# Mutating an antibody Fv against a bacterial ribosome-associated protein

The target, a bacterial ribosome-associated protein: MEKIIELKDEFIRLDQALKRGDLVQSGGHAKLLIQEGQVLVNGEVEYRRGKKLLAGDRISLNGQELLIK

The starting Fv: VH: EVQLVQSGAEVKKPGASVKVSCKASGYSFTISAIHWVRQAPGQGLEWIGGINVRYGITKYRQKFQGRVTMTADTSTSTVYMELSSLRSEDTAVYYCARYLFSLLPPGGYTFNMVWGQGTLVTVSS VL: DVQVTQSPSSLSASVGDRVTITCRSSQSLEDEDGDISLSWYLHKPGKAPQLLIYEASNRTSGVPDRFSGSGSGTDFTLTISSLQPEDFATYYCMQFLQFKLTFGQGTKVEIK

Co-folded model of the target and the binder:
């Protein structure tokens, strides 16, 4: 099931998007999963918790997907 | 309860290979990563490498590059570390370990590392 | 690769002493939020390493107040304010960046 994250500003950080999509319990949880290479952005592993996401970006964690709009 | 249970001790001759298993339980195996760390007699802790279970992505310490292979079997929730071209200096206790996120009441959190019991690998003529 | 170096390699101390161990990294361990990927471990022979401090300064649950961590950037310190008999052990700093772990070489704290 894909969740939609609507931008309120120019971008949202990867860790913030994961929190807002309820895929992680906290910023610290997001940091661990990102640093372990568990998170894809547009099909590629992303290691930066502060990766700026723009409209159209797609995030995957554990088979769950977020779409940024 | 998160647990990592390793295979038993091994005795090998120089030039052989060893494959140590690490069976995980008590958590979602597919969204985890397992690290391997060893301690030779009288030495400090030494990271060997790690495997991201979901994608099979491995990272190895440079000195082990070319001699170590880490794999995961999701059907048995088991990670393997194989070390080849063994030398006497590879004699050590080998640990698998997982970095763990835990909520810490009231309202905080912590990280911890859960360790397997260790596997002694002895390399001798 | 990130390298971390501990100082001293060993020290002798008595119960009640203040002990300070330092860890230096070849590159900054701070991320863009100021979070620090450095931990301190206690290790005794025959036991699994025990996490004491995570993110440079946060004590893990159950770790006594005499243990404290500090530092930023590349320089970090573990302090034991009043050494107890159970604190004689080897201490490691460890960094975790981009799926790689690096341990310092260890600091052995021995009875004087």
């Amino acid at each position: 099931m894909e969740k939609i994250i609507e931008l309120k500003d120019e971008f949202i950080r990867l860790d913030q998007a994961l929190k807002r999509g309820d895929l992680v319990q906290s910023g610290g949880h997001a940091k661990l999963l990102i640093q372990e290479g568990q998170v894809l952005v547009n099909g590629e592993v992303e290691y930066r918790r502060g990766k700026k996401l723009l409209a159209g970006d797609r995030i995957s964690l554990n088979g769950q997907e977020l779409l940024i709009k | 309860e998160v647990q990592l249970v390793q295979s038993g001790a091994e005795v090998k001759k120089p030039g052989a290979s060893v494959k140590v298993s690490c069976k995980a339980s008590g958590y979602s195996f597919t969204i985890s990563a397992i690290h391997w760390v060893r301690q030779a007699p009288g030495q400090g802790l030494e990271w060997i490498g790690g495997i991201n279970v979901r994608y099979g992505i491995t990272k190895y310490r440079q000195k082990f590059q070319g001699r170590v292979t880490m794999t995961a079997d999701t059907s048995t929730s088991t990670v393997y570390m194989e070390l080849s071209s063994l030398r006497s200096e590879d004699t050590a206790v080998y640990y698998c370990a997982r970095y763990l996120f835990s909520l810490l009441p009231p309202g905080g959190y912590t990280f911890n590392m859960v360790w397997g019991q260790g596997t002694l690998v002895t390399v001798s003529s | 690769d990130v390298q971390v170096t501990q100082s001293p390699s060993s020290l002798s101390a008595s119960v009640g002493d203040r002990v300070t161990i330092t860890c230096r990294s070849s590159q900054s361990l701070e991320d863009e939020d100021g979070d620090i990927s450095l931990s301190w471990y206690l290790h005794k022979p025959g036991k699994a390493p025990q996490l004491l401090i995570y993110e440079a300064s946060n004590r893990t649950s159950g770790v006594p107040d005499r243990f404290s961590g500090s530092g930023s950037g590349t320089d970090f310190t573990l302090t034991i304010s009043s050494l107890q008999p159970e604190d004689f052990a080897t201490y490691y700093c460890m960094q975790f960046l981009q799926f790689k772990l690096t341990f310092g070489q260890g600091t052995k704290v021995e009875i004087k």

Binder residues are marked VH or VL and numbered sequentially along each chain. All structures and binding effects here are inferred by computation, not observed.

The site centres on a target helix carrying G28, H29, K31, L32, Q35 and E36, covered by aromatic residues from CDR-H3 and CDR-L3. On one side, CDR-H2 meets target G37, Q38, L40 and N62. On the other, VL carboxylates pair with target R13, K31 and R49. Each design is made from the parent sequence, meaning the best one so far.

## VH S32Q and VH F111S

VH S32 hydrogen-bonds through its backbone to target Q38, and VH F111 rests against target G28 and L32. With VH S32Q and F111S, the binder is predicted to grip more loosely than the parent sequence.

No reliable pose emerges. Serine probably leaves the helix's nonpolar face uncovered, but either mutation could be responsible.

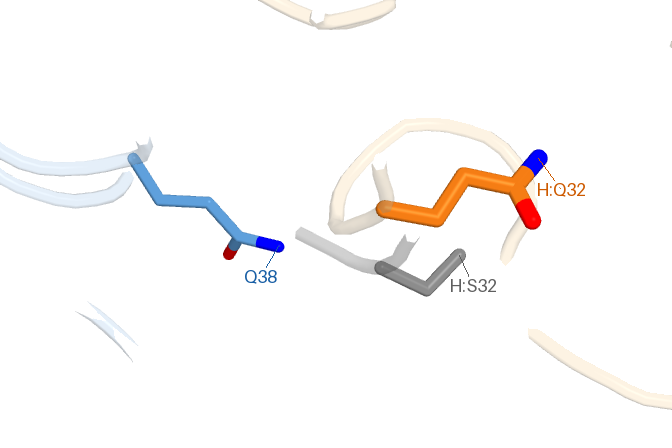
VH S32Q beside target Q38, with the old side chain gray, the new one orange and the target blue. Throughout, dashed lines are the polar contacts of just the one model drawn; the discussion ignores those that don't recur across predictions.

## VH S32N and VH F101T

VH S32N changes the same neighbour of target Q38, while VH F101T replaces a ring lying on target G28 and H29. The calculations indicate that the pair strongly disfavors complex formation.

The bound arrangement is uncertain. Glycine lets a flat ring approach a helix closely, a fit threonine may not reproduce, although its effect is not isolated.

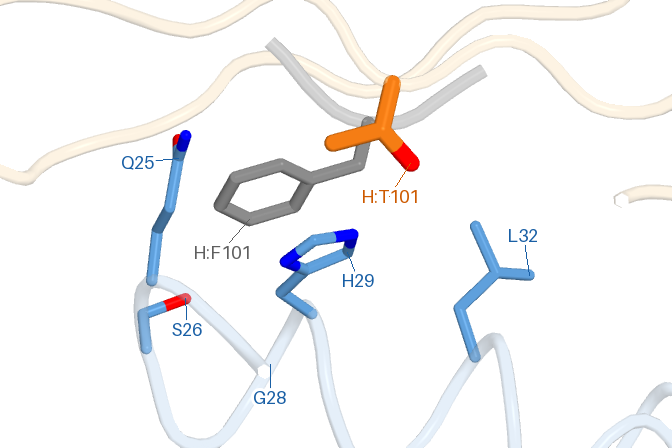
VH F101T with target Q25, G28, H29 and L32.

## VH N52T and VL Q98I

VH N52 hydrogen-bonds to the backbone of target E36 and G37, and VL Q98 grazes target Q35 and Y47. Once VH N52T and VL Q98I are made, the modelled interaction is about as strong as before, and the parent sequence stays.

The threonine keeps the bond to target E36 and contacts Q38, while the isoleucine meets target Y47. The added packing may simply offset the lost bond.

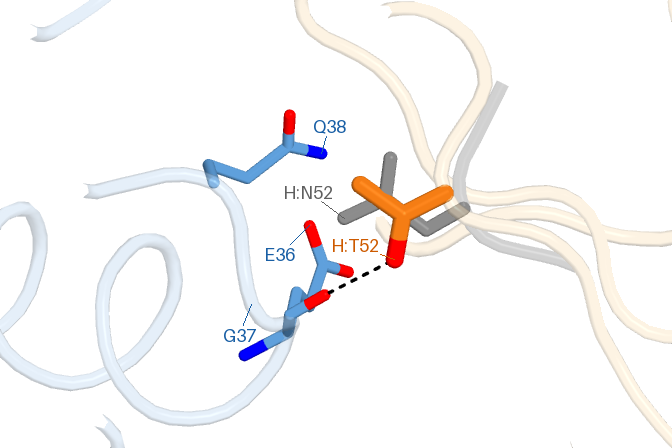
VH N52T with target E36, G37 and Q38.

## VH A33K

VH A33, in CDR-H1, sits against target E36. The computed result for VH A33K is much weaker binding.

Lysine beside glutamate could form a salt bridge, but there is no trustworthy pose to show one. A space that suits a methyl group probably cannot take so long a side chain.

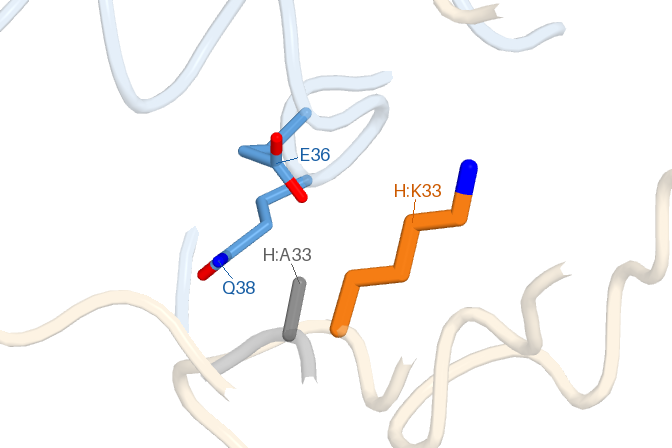
VH A33K with target E36 and Q38.

## VH I57L and VL D35S

VH I57 lightly touches target V45 and Y47, and VL D35 forms a salt bridge with target R49. When VH I57L and VL D35S are introduced, predicted affinity is essentially no different, and neither is kept.

The leucine remains peripheral. The serine hydrogen-bonds to target K31 and R49, which plausibly compensates for the missing charge.

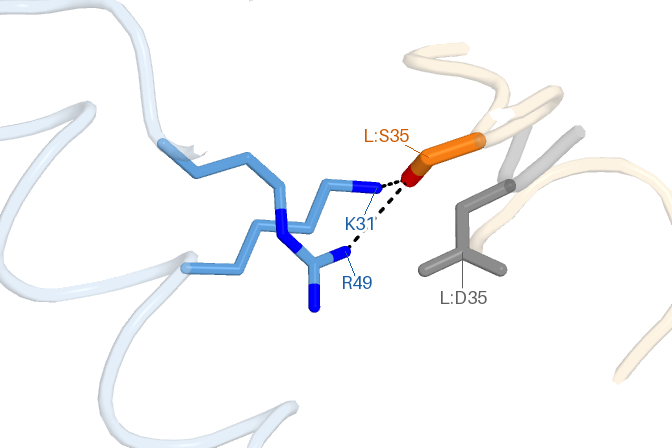
VL D35S with target K31 and R49.

## VH S32T and VL D31T

VH S32T adds a methyl branch at the residue bonded to target Q38, and VL D31T removes a salt bridge to target R49. The binder is expected to hold about as tightly as the parent sequence, which stays.

VH T32 only brushes target Q38, and VL T31 has no lasting contact. VL D33 trades its own bridge to target R49 for packing and a bond to that residue's backbone. The arginine apparently does not need every surrounding carboxylate.

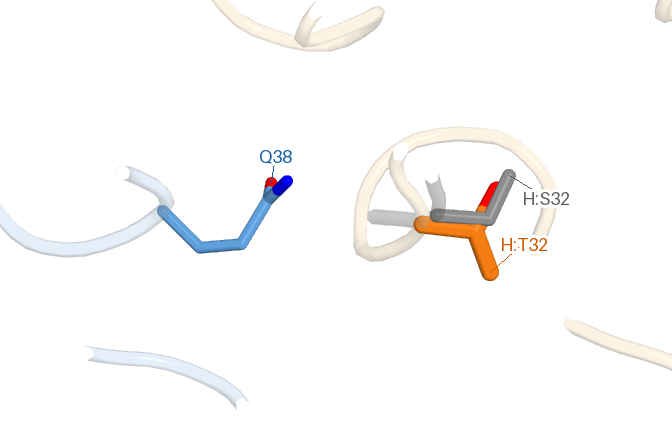
VH S32T with target Q38.

## VH Y99N and VL D35S

VH Y99N removes a ring from target L32, and VL D35S again removes a charge beside target R49. By calculation, this combination disfavors binding.

The model cannot place the Fv with confidence. Since VL D35S is tolerated alongside VH I57L, lost cover over target L32 is the likelier cause.

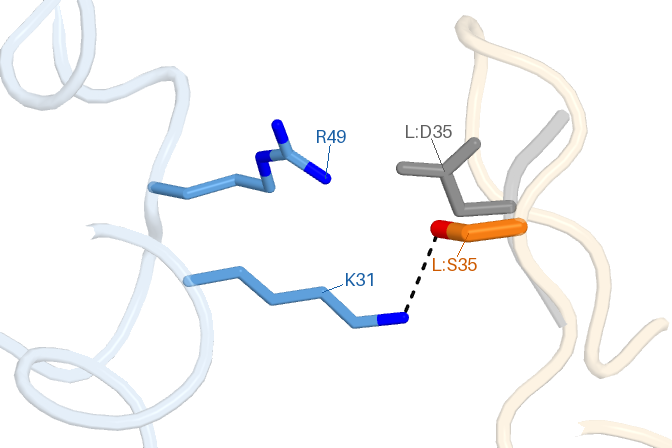
VL D35S beside target K31 and R49.

## VL E32N and VL F96N

VL E32 skims target R13 and G50, while VL F96 lies against target L32 and Q35. With VL E32N and F96N, the predicted interaction is undermined.

No dependable structure results. A small amide is presumably a poor substitute for a ring beside leucine, though losing negative charge near target R13 could also matter.

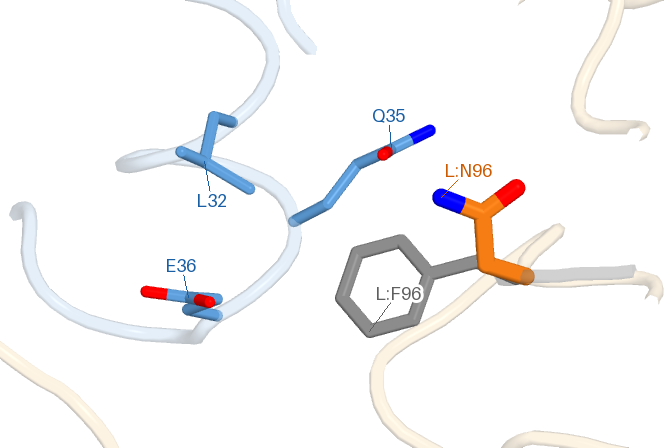
VL F96N with target L32, Q35 and E36.

## VL D35F

VL D35F, made alone, puts an aromatic ring in place of a carboxylate paired with target R49. Computed binding is far weaker.

The new contacts cannot be assigned reliably. Because serine is tolerated here, charge loss alone is an unlikely explanation. More probably, a bulky side chain with no hydrogen-bonding groups fits badly beside target K31 and R49.

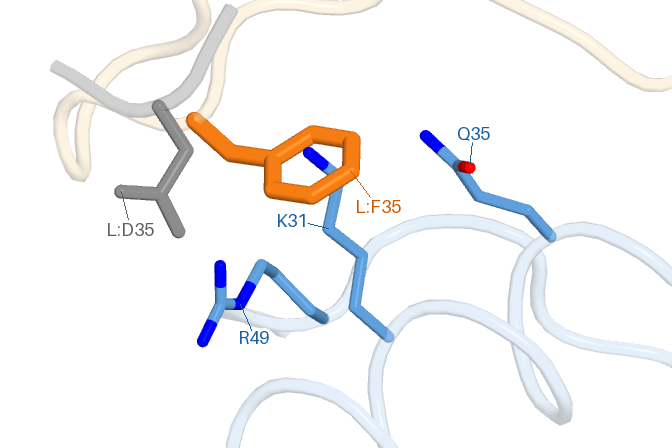
VL D35F laid onto the parent pose, with target K31, Q35 and R49.

## VH R54Y

VH R54, in CDR-H2, touches and hydrogen-bonds to target N62. When VH R54Y is introduced, the modelled complex is much tighter, and this design becomes the parent sequence.

The tyrosine lies across target N62 and G63. VH H35 gains a hydrogen bond to target E36, and VH Y55 gains one to the backbone of target G63, while VH A33 and N52 lose contacts with target E36. A rigid ring may suit this loop better than flexible arginine and help its neighbours settle.

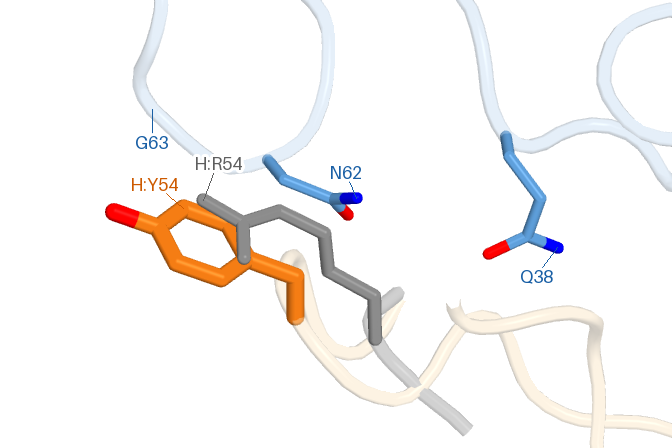
VH R54Y with target Q38, N62 and G63.

## VH L103N and VL F96L

In the new parent sequence, VH L103 just reaches target Q25 and S26, and VL F96 only grazes target Q35. After VH L103N and VL F96L, the predicted grip is looser.

Both replacements also make only marginal contact. VH I57 loses its packing on target V45, but the contacts do not clearly explain the result.

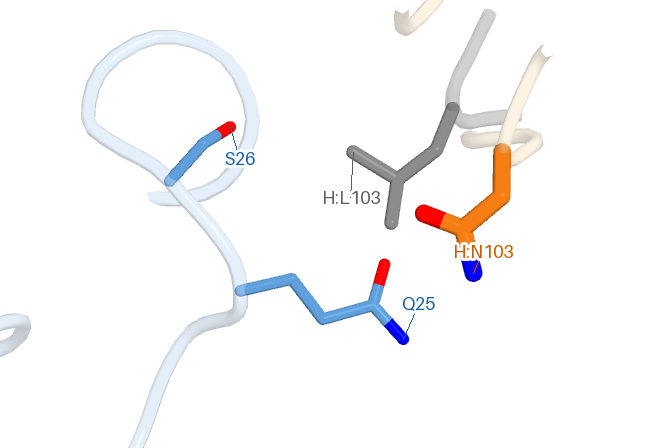
VH L103N with target Q25 and S26.

## VH F101T and VH Y109N

VH F101 covers target Q25, G28 and H29, while VH Y109 rests on target G28 and hydrogen-bonds to K31. The calculations indicate that VH F101T with Y109N strongly disfavors the complex.

The threonine bonds to target H29 and touches L32, and the asparagine bonds to target S26. Neither packs against target G28, suggesting that new hydrogen bonds cannot replace aromatic cover there.

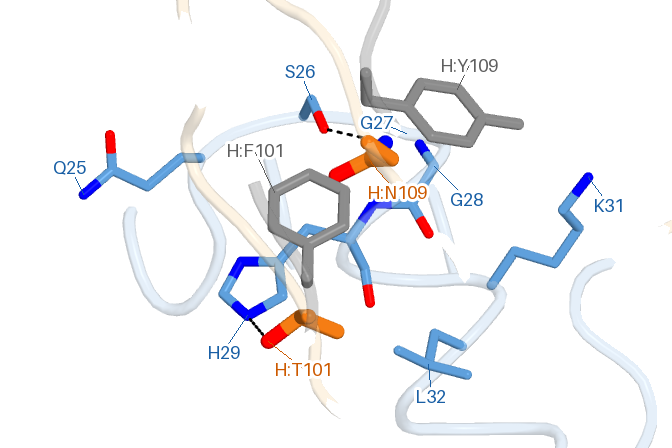
VH F101T and Y109N with target S26, G28, H29, K31 and L32.

## VH I31D and VH N52V

VH I31 now makes glancing contact with target L33, Q38 and N62, and VH N52 bonds to the backbone of target G37. Once VH I31D and N52V are made, the predicted interaction is strengthened, and both join the parent sequence.

The aspartate stays at the margin. The valine nestles against target G37 and Q38, while VH Y55 regains target Q38 and exchanges its bond to G63 for bonds to S60. Better CDR-H2 packing is a reasonable explanation, but the two mutations are not separated.

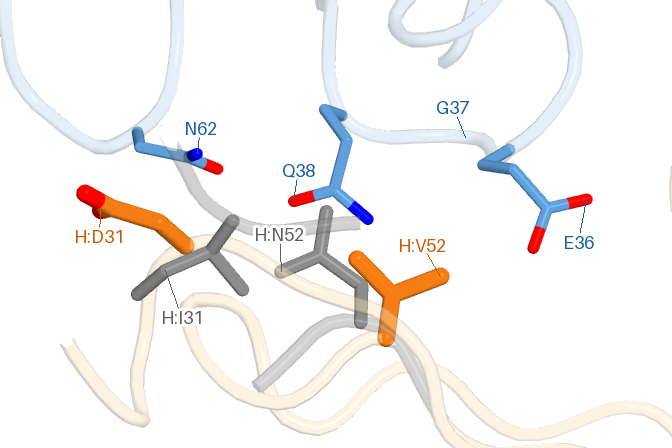
VH N52V and I31D with target E36, G37, Q38 and N62.

## VH Y55S and VH Y109D

VH Y55 spans target Q38, L40 and N62 and hydrogen-bonds to S60 and the N62 backbone. VH Y109 contacts target G28 and K31. For VH Y55S with Y109D, computed binding is weaker.

The serine has no stable contact, and the aspartate bonds to target S26 instead. Bonds gained by VH D31 and Y54 apparently fail to make up for the missing rings.

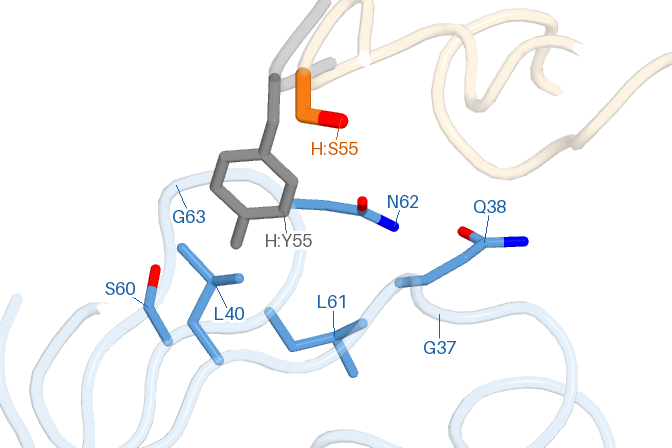
VH Y55S with target Q38, L40, S60 and N62.

## VH F111I and VL L101M

VH F111 lies on target G28 and L32, whereas VL L101 has no persistent target contact. With VH F111I and VL L101M, the complex is predicted to be tighter, and both are carried forward.

The isoleucine keeps contact with target L32, the methionine stays off the target, and VL F96 gains a backbone hydrogen bond to target Q35 and packing on E36. Either mutation might let CDR-L3 sit closer. Isoleucine also preserves nonpolar character that the earlier serine lacks.

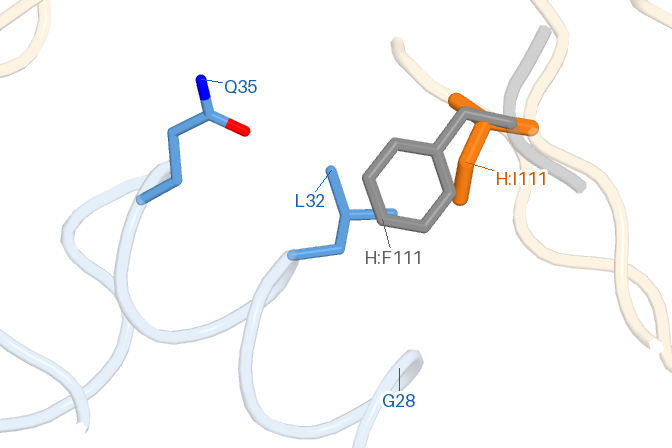
VH F111I with target G28, L32 and Q35.

## What this target wants from a binder

The best design carries VH I31D, N52V, R54Y and F111I plus VL L101M. It has a confidently modelled interface and is predicted to bind far better than the start.

Its sequence: VH: EVQLVQSGAEVKKPGASVKVSCKASGYSFTDSAIHWVRQAPGQGLEWIGGIVVYYGITKYRQKFQGRVTMTADTSTSTVYMELSSLRSEDTAVYYCARYLFSLLPPGGYTINMVWGQGTLVTVSS VL: DVQVTQSPSSLSASVGDRVTITCRSSQSLEDEDGDISLSWYLHKPGKAPQLLIYEASNRTSGVPDRFSGSGSGTDFTLTISSLQPEDFATYYCMQFLQFKMTFGQGTKVEIK

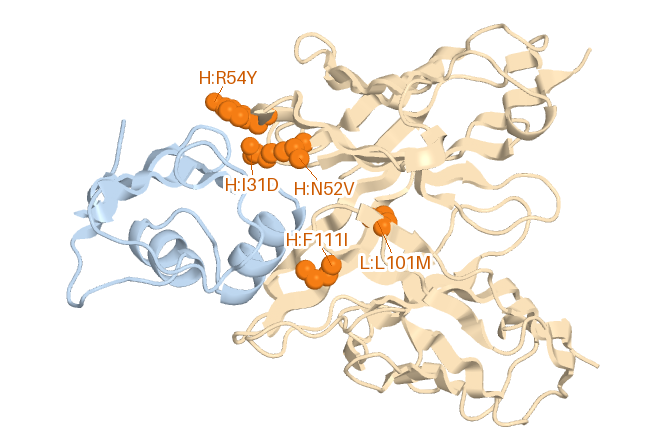
The final complex, with the target pale blue, the binder pale orange and side chains that differ from the start as orange spheres.

The predictions favor nonpolar cover along the target helix: rings at VH 101 and 109 over G28, tyrosine at VH 99 and isoleucine at VH 111 against L32, and phenylalanine at VL 96 beside Q35 and E36. Most of this evidence comes from paired mutations.

The clearest single preference is tyrosine over arginine at VH 54, against target N62 and G63. Nearby, the favored designs have a compact valine at VH 52 and a tyrosine at VH 55 reaching target L40 and S60. Carboxylates at VL 33, 35 and 55 meet target R13, K31 and R49, although serine appears acceptable at VL 35.

The predictions argue against lysine at VH 33, a bulky hydrophobe at VL 35, and trading interface rings for small polar residues, even ones that form new hydrogen bonds.